Side-chain substitutions in a nanobody against a NifU family protein

The target was a NifU family protein from the archaeal class Thermoprotei, and the sequence used may represent one domain of it.

Target sequence: MKNLRILAEEVAKIYNEKRAPEANLEIINVDETSSSVIVRITGSFCRTCGVDDWIVDYLYELKEKGIDAKLEDYYIDYEKEEAIAKFVVLGTKEND

Starting nanobody (VHH, 112 residues): EVQLVESGGGLVQAGGSLRLSCVASGITVEDSLLAWYRQPPGNERDWVATIYGRLLLYADSVKGRFTVSRDNAKNTLYLQMNSLEPEDTATYYCWDVDNDIWGQGTLVTVSS

Structure prediction before any mutation:
Amino acid sequence: MKNLRILAEEVAKIYNEKRAPEANLEIINVDETSSSVIVRITGSFCRTCGVDDWIVDYLYELKEKGIDAKLEDYYIDYEKEEAIAKFVVLGTKEND
Amino acid sequence: EVQLVESGGGLVQAGGSLRLSCVASGITVEDSLLAWYRQPPGNERDWVATIYGRLLLYADSVKGRFTVSRDNAKNTLYLQMNSLEPEDTATYYCWDVDNDIWGQGTLVTVSS
Repeated sequence: MKNLRILAEEVAKIYNEKRAPEANLEIINVDETSSSVIVRITGSFCRTCGVDDWIVDYLYELKEKGIDAKLEDYYIDYEKEEAIAKFVVLGTKEND
Repeated sequence: EVQLVESGGGLVQAGGSLRLSCVASGITVEDSLLAWYRQPPGNERDWVATIYGRLLLYADSVKGRFTVSRDNAKNTLYLQMNSLEPEDTATYYCWDVDNDIWGQGTLVTVSS
């Protein structure tokens, strides 16, 4: 998907504006050929109930920007207080 | 002083297999966020795979053909490449994401 990195970075900023410092999201990789985004999320959210919801929140913010996506897989390292997650873009809606 | 050294590249016929190695120093591969990338001739680097803990992530183009593994005793990351195609021709790099360190690369050429 063309320009996926730009969109993923914009959504990461929105995620962080709403959720830092409890959860801080960094884009690790954007693969435009496979339309995938890999992120790292760090913070105290790892010690809360519903840790998965914090990861799914990036998917929510993608959808708010017209990016239809799914969460493909993730891993949480509770000792290091971080998660790595892969999202796959299924389509986009372009708006004026 | 993190260093990554790739090896195992070479010339292979389409349909063949090749195993790449990335020997690390200055980090522990078991505890590190590591990735394989490749750069086809005249093109930008493309993501191939990522490993962190038990998490293994692959680009769609290599799923089912490539496997990442590691040998913690040798502090080495591997990329097993099967069913190679000419489109897999590239210089392959390992990357330490946190330190932003790349290896020198190893060239894989797949002939038809």

The site lay mostly on β-strands of the target, with Ser34 and Lys80 contributed by loops. It mixed hydrophobic side chains, such as Ile28, Ile38, Tyr75 and Ile84, with charged ones, such as Arg40, Asp73, Asp77, Glu82 and Lys86. The nanobody met this surface with its three complementarity-determining regions (CDRs) and part of its framework. Residues are numbered sequentially along each chain, without an antibody numbering scheme.

Every structure and outcome described here was computed, and no affinity was measured. Each mutant was built from and compared with the reference, meaning the best design up to that point. All substitutions were in the nanobody.

1. Tyr52Val, in CDR2, gave a poorer predicted binder than the starting design. Tyr52 had rested against the target's Tyr75, Glu82 and Ile84 and formed a hydrogen bond with Glu82. Valine is hydrophobic but much shorter and has no hydroxyl, so it probably could neither cover the same surface nor engage the carboxylate. The mutant could not be placed reliably on the target, which left its contacts unknown, and it was discarded.

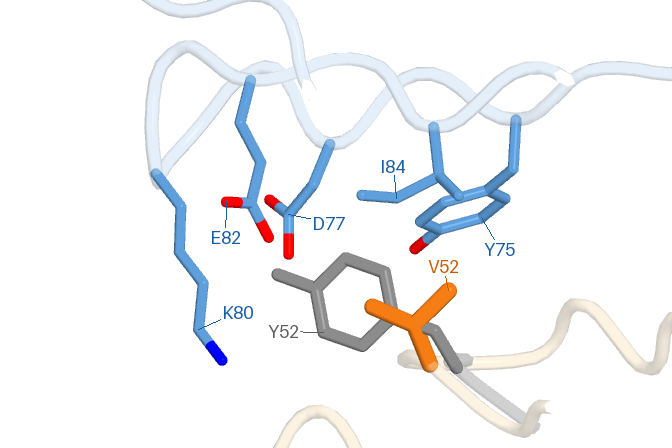
Tyr52Val beside target Tyr75, Glu82 and Ile84, with the old side chain in gray, the new one in orange and target residues in blue. Throughout, dashed lines are the polar contacts of just the one model drawn; the text follows the consensus of the predictions, so the two can differ.

2. With Leu55Val, also in CDR2, predicted affinity was much lower. Leu55 had lain against the target's strand from Asp73 through Tyr74 to Tyr75, and against Ile84. Valine is one carbon shorter and branches closer to the backbone, so it may have failed to reach across this patch. No dependable model of the complex emerged, and leucine stayed.

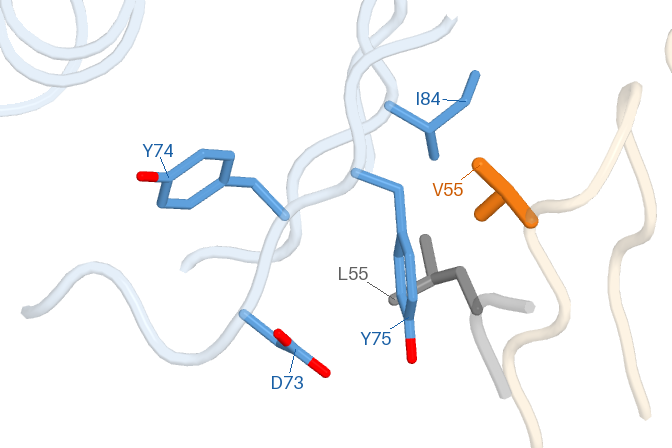
Leu55Val with target Asp73, Tyr74, Tyr75 and Ile84.

3. The CDR3 mutant Val97Gly was predicted to bind better. Val97 had contacted the target's Ile28, whereas Gly97 made a backbone hydrogen bond to the target's Arg40. Elsewhere, the nanobody's Leu33 gained contact with target Ile84, and its Asp98 came near the like-charged target Glu82. Removing the side chain may have let the loop settle with its backbone toward Arg40, a gain that apparently outweighed the lost hydrophobic contact and any repulsion. This mutant became the reference.

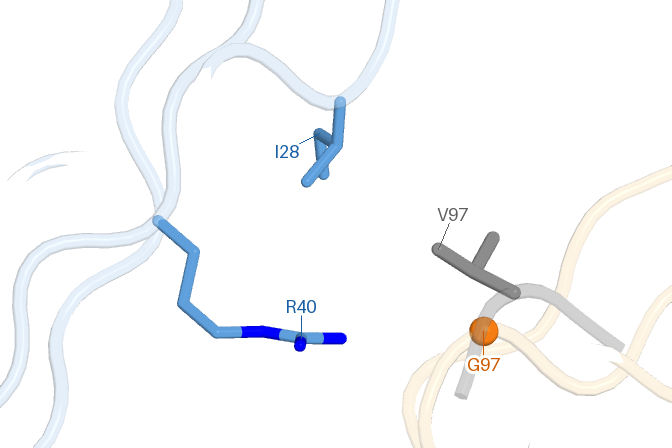
Val97Gly with target Ile28 and Arg40.

4. Tyr52Asn was predicted to bind far worse than the new reference. Asparagine can donate hydrogen bonds, but it is much shorter than the tyrosine that had reached the target's Glu82, and it has no ring to lay against Tyr75 and Ile84. The binding mode became uncertain. Together with the valine result, this suggested that neither a small polar nor a small hydrophobic side chain could stand in for Tyr52, which was retained.

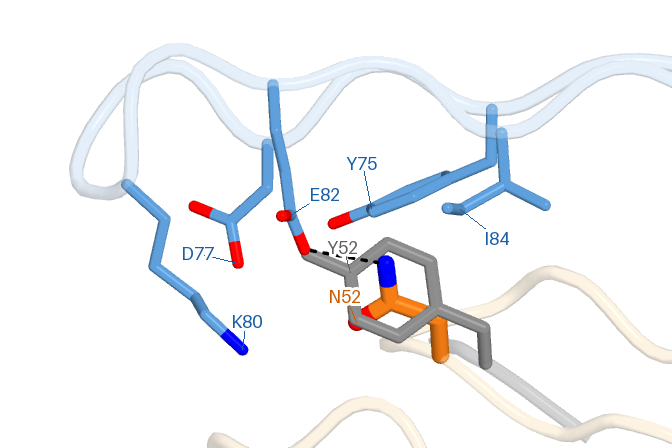
Tyr52Asn near target Tyr75, Glu82 and Ile84.

5. Gly53Phe and Tyr58Met, made together in CDR2, raised predicted affinity. Gly53 had only grazed the target's Tyr75, while Phe53 lay against both Tyr75 and Asp77. Position 58 made marginal contact with the target's Lys86 as either tyrosine or methionine. The added aromatic surface at position 53 was a plausible explanation, but neither substitution was tested alone, so the gain belonged to the pair. Both were carried into the reference.

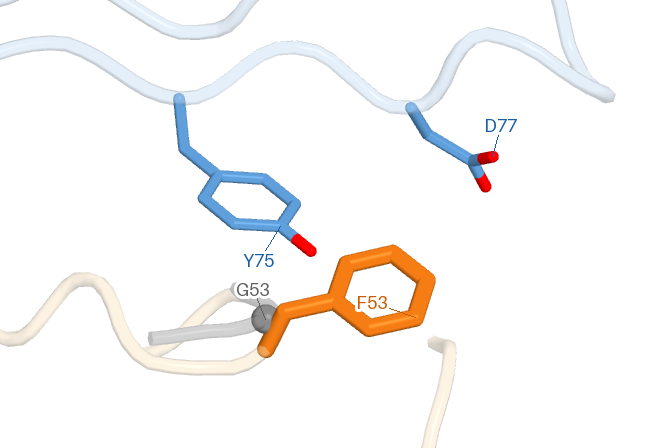
Gly53Phe with target Tyr75 and Asp77.

6. Ser32Gly, in CDR1, left predicted affinity about the same. Ser32 had made only faint contact with the target's Lys80, and Gly32 had no consistent partner on the target. The serine side chain therefore seemed to contribute little to the interface. With nothing gained, the reference kept Ser32.

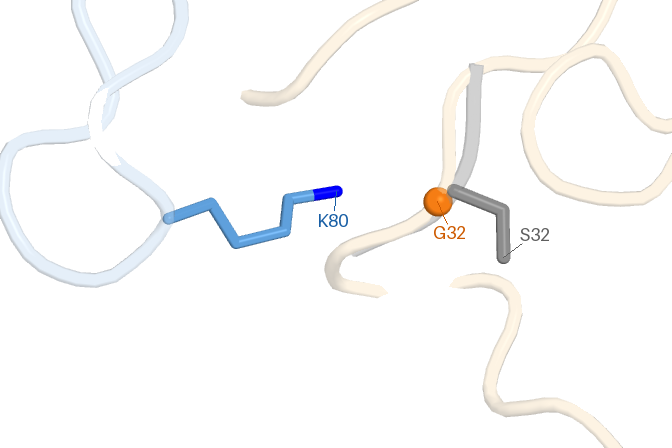
Ser32Gly near target Lys80.

7. The Tyr52Trp mutant was a much poorer predicted binder. In the reference, Tyr52 still contacted the target's Tyr75 and Ile84 and hydrogen-bonded to Glu82. Tryptophan offers both an aromatic surface and a hydrogen-bond donor, but its ring system is wider and its donor sits in a different place. No reliable arrangement of the complex was found, so a mismatch in shape could only be inferred. The substitution was dropped.

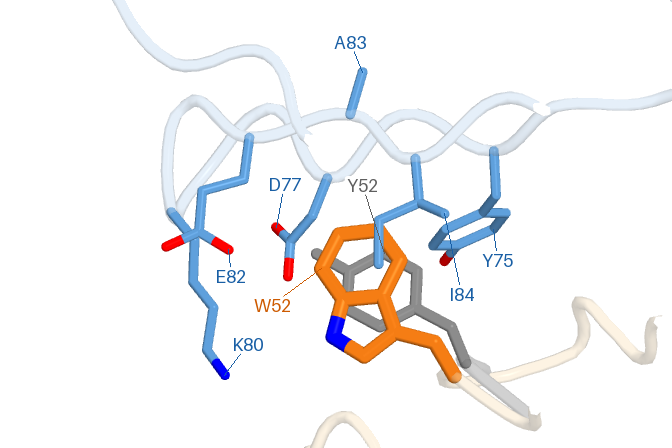
Tyr52Trp among target Tyr75, Asp77, Lys80, Glu82 and Ile84.

8. Predicted affinity fell sharply when Leu33Thr in CDR1 was combined with Arg54Gln in CDR2. Leu33 had bridged the target's Ile28 and Ile84, and Arg54 had lain against target Tyr75 while hydrogen-bonding to the backbone of Tyr74. Threonine is shorter and more polar than leucine, and glutamine lacks the length and charge of arginine. Either change, or both, could have been responsible, and the model was too uncertain to show the new contacts. Neither was kept.

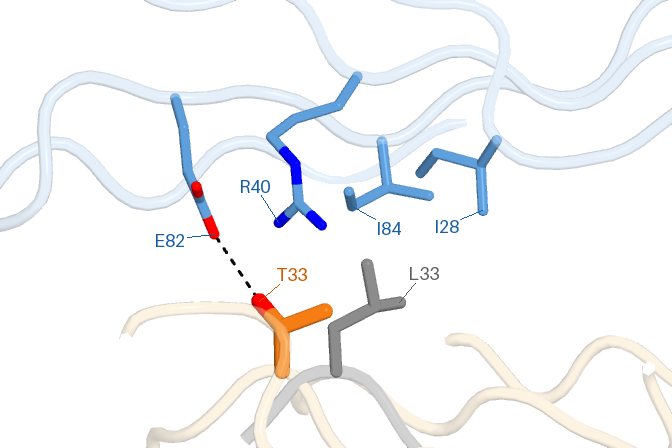
Leu33Thr with target Ile28, Arg40, Glu82 and Ile84.

9. Tyr52His was predicted to bind much worse. Histidine has a ring and can form hydrogen bonds, but it is smaller and more polar than tyrosine. It probably could not cover the target's Tyr75 and Ile84 while also reaching Glu82, although the mutant gave no trustworthy complex in which to check this. Valine, asparagine, tryptophan and histidine had all fallen short, which pointed to a need for tyrosine's particular ring and hydroxyl geometry. Tyr52 remained.

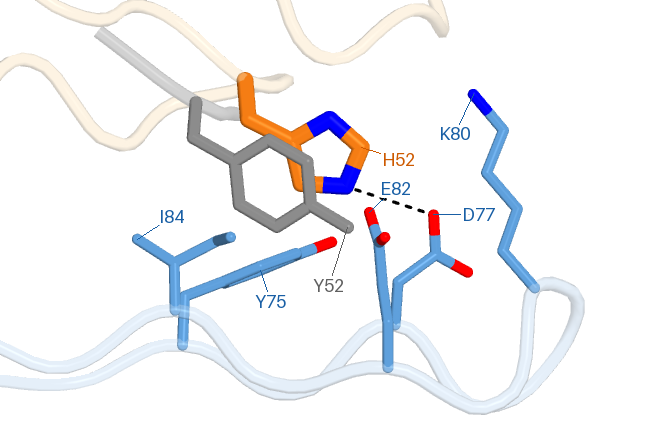
Tyr52His near target Tyr75, Glu82 and Ile84.

10. Leu55Tyr produced a far poorer predicted binder. It put a long, rigid aromatic side chain where leucine had fitted against the target's Asp73, Tyr74, Tyr75 and Ile84, and the nanobody no longer had a well-defined position on the target. Since the smaller valine had also done badly, the patch seemed to select for shape rather than simply reward bulk. The reference was unchanged.

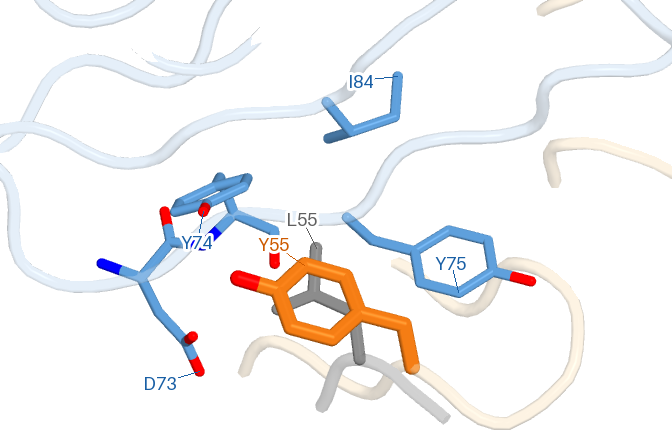
Leu55Tyr with target Asp73, Tyr74, Tyr75 and Ile84.

11. For Leu55Gly, too, predicted affinity was far lower. Glycine removed the whole side chain that had contacted target residues 73 to 75 and Ile84, and may also have loosened CDR2. The complex could not be modelled with confidence. With smaller, larger and absent side chains all disfavored, leucine appeared closely matched to this surface, and it was kept.

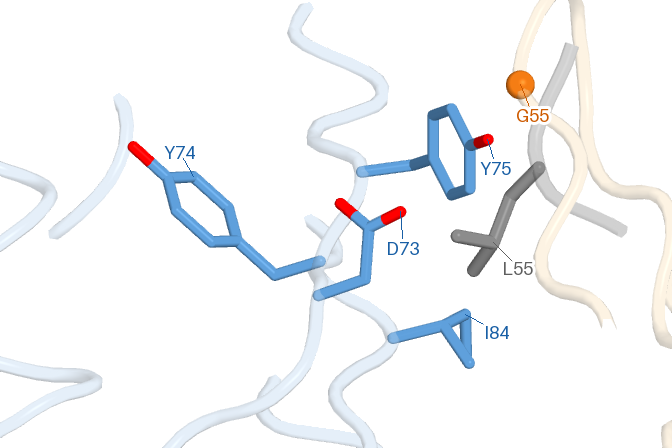
Leu55Gly beside target Asp73, Tyr74, Tyr75 and Ile84.

12. The CDR3 double mutant Gly97Thr and Asp98His was predicted to bind far worse. In the reference, both positions had engaged the target's Arg40, Gly97 through a backbone hydrogen bond and Asp98 through a salt bridge. Both interactions disappeared. Thr97 instead contacted target Ile28, and His98 hydrogen-bonded to target Glu82, replacing a like-charge pairing. The nanobody's Tyr52 gained a hydrogen bond to target Asp77, but its Leu33 lost contact with target Ile28 and its Trp47 with target Asp31. The new hydrogen bonds apparently did not make up for releasing Arg40 and these other contacts. The two substitutions could not be judged separately, and both were discarded.

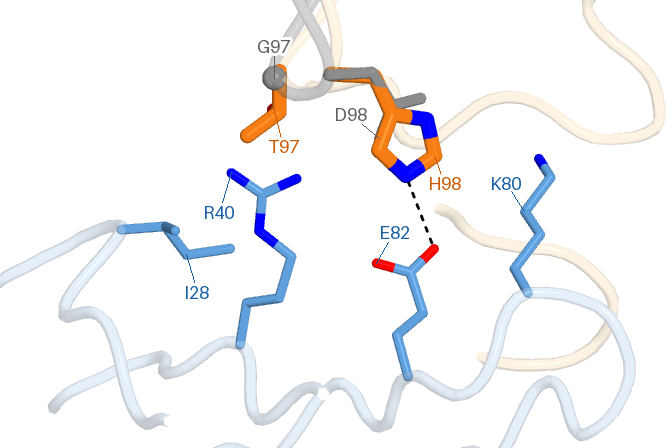
Gly97Thr and Asp98His with target Ile28, Arg40, Lys80 and Glu82.

13. Arg54Asn lowered predicted affinity. Arg54 had hydrogen-bonded to the backbone of the target's Tyr74 and lain against Tyr75, whereas Asn54 lost the hydrogen bond and only brushed Tyr75. Arginine's long chain can rest along an aromatic ring while its tip reaches a backbone carbonyl, and asparagine was probably too short to do either. Arg54 was retained.

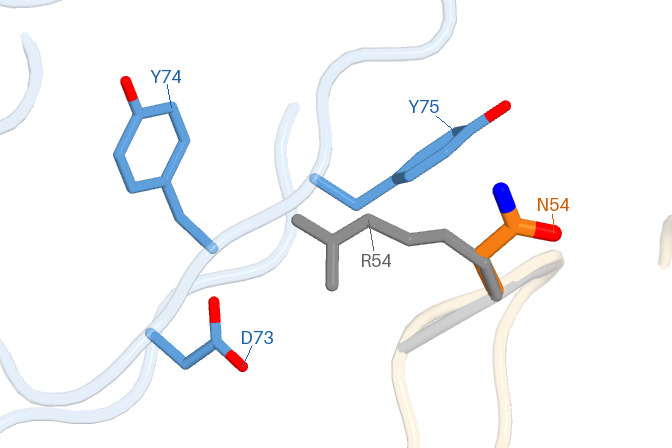
Arg54Asn with target Asp73, Tyr74 and Tyr75.

14. Thr50Ser, in CDR2, made the nanobody a much poorer predicted binder. Thr50 had only light contact with the target's Ile38, and serine differs from it by just a methyl group, yet the mutant had no reliable placement on the target. The contacts did not explain so large an effect. The methyl may have supported neighboring nanobody residues, but that was conjecture. Threonine stayed.

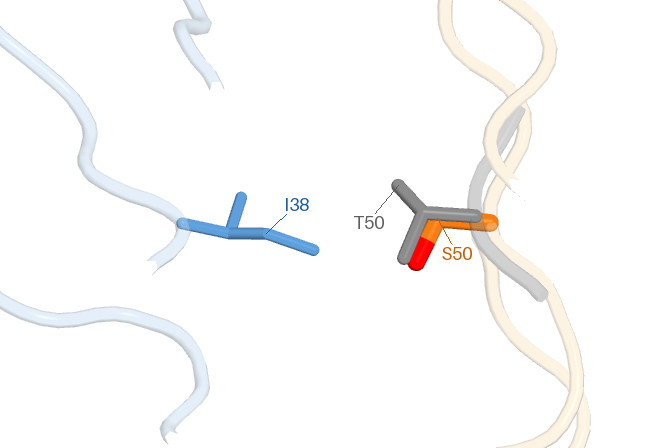
Thr50Ser near target Ile38.

15. With Leu33Lys, the nanobody was predicted to bind far worse. Leu33 had sat against the target's Ile28 and Ile84, where a charged amino group would likely be costly to bury, and the modelled complex became unreliable. Unlike the earlier threonine substitution, this one was made alone, so it tied the loss to position 33. Both results were consistent with a need for a hydrophobic side chain there, and leucine was kept.

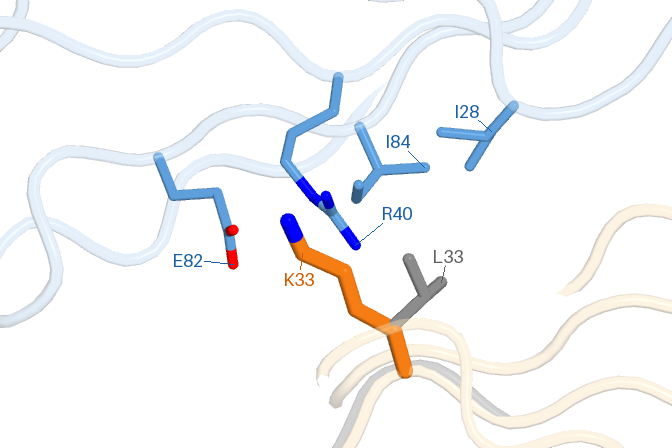
Leu33Lys, laid onto the earlier design's pose, with target Ile28, Arg40, Glu82 and Ile84.

16. Leu57Phe, in CDR2, gave a better predicted binder. Leu57 had contacted the target's Ile38 and Lys86, and Phe57 kept those contacts while extending to Asp73. In CDR3, the nanobody's Trp95 also gained contact with target Ile28. The broader ring probably covered more of the strand surface, including the hydrocarbon portion of Lys86, without giving up the hydrophobic character that suited Ile38. This mutant became the reference.

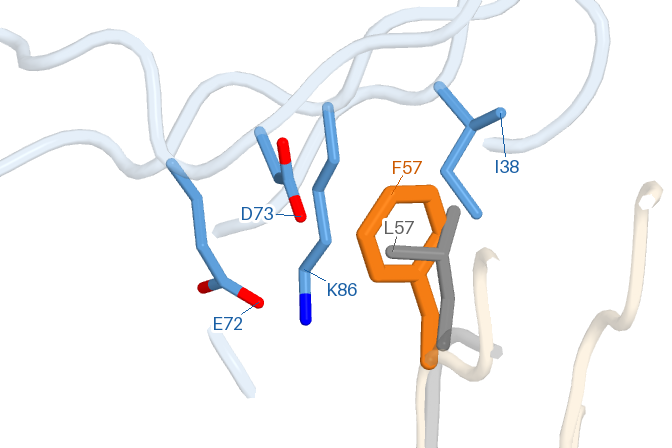
Leu57Phe with target Ile38, Glu72, Asp73 and Lys86.

17. Predicted affinity was much lower for Gly97Tyr. Tyr97 contacted the target's Ile28, but the backbone hydrogen bond to target Arg40 was lost, as was the contact between the nanobody's Trp95 and Ile28. Valine, threonine and tyrosine at position 97 had each touched Ile28 and lacked that hydrogen bond. This suggested that a side chain here kept the backbone from approaching Arg40, so glycine was retained.

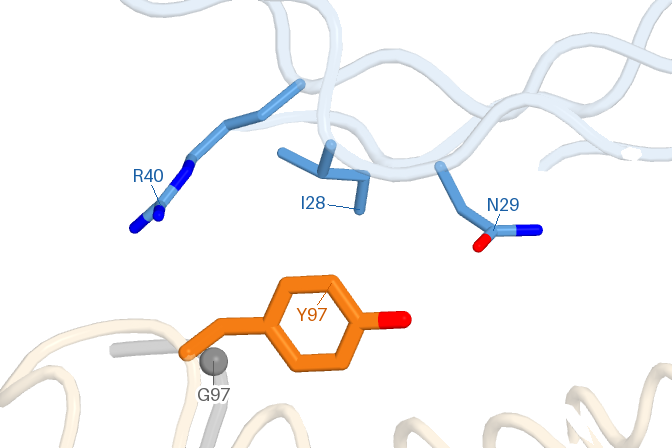
Gly97Tyr with target Ile28, Asn29 and Arg40.

The best design overall was mutant 16, which carried Gly53Phe, Leu57Phe, Tyr58Met and Val97Gly. It was predicted to bind far better than the starting nanobody, and its interface was modelled with confidence.

Final sequence: EVQLVESGGGLVQAGGSLRLSCVASGITVEDSLLAWYRQPPGNERDWVATIYFRLLFMADSVKGRFTVSRDNAKNTLYLQMNSLEPEDTATYYCWDGDNDIWGQGTLVTVSS

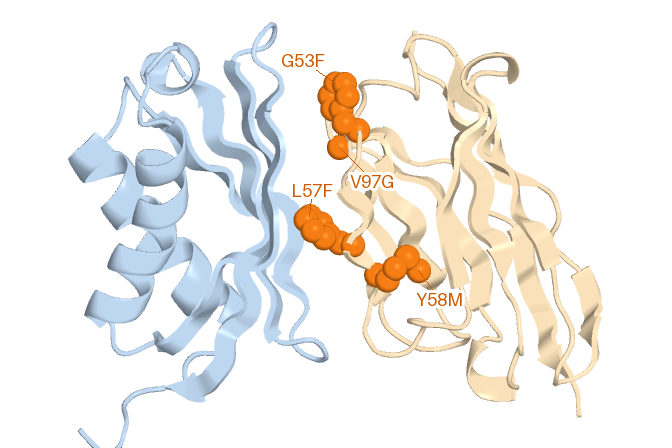
The whole final complex, with the target in pale blue, the nanobody in pale orange and the side chains that differ from the start as orange spheres.

Against this target, the predictions favored a closely fitted CDR2 over the strands bearing Tyr75 and Ile84. They preferred tyrosine at nanobody position 52, combining ring contact with a hydrogen bond to target Glu82, and leucine at 55. At 54 they favored a long, basic arginine, which in the final model reached the target's Tyr74 backbone and formed a salt bridge with Asp73. There was room for aromatic surface at 57, over target Ile38, Asp73 and Lys86, and apparently at 53, although Phe53 was only tested together with Met58.

Outside CDR2, the predictions favored hydrophobic Leu33 against the target's two isoleucines, Ile28 and Ile84, and a CDR3 that held target Arg40 through the Gly97 backbone and the Asp98 carboxylate. Framework residues Tyr37 and Trp47 also contacted the target, around Asn29, but were never varied. The changes to avoid, by these predictions, were resizing the side chains at 52 or 55, shortening Arg54, trimming Thr50, placing a positive charge at 33, and adding a side chain at 97 at the expense of the hydrogen bond to Arg40.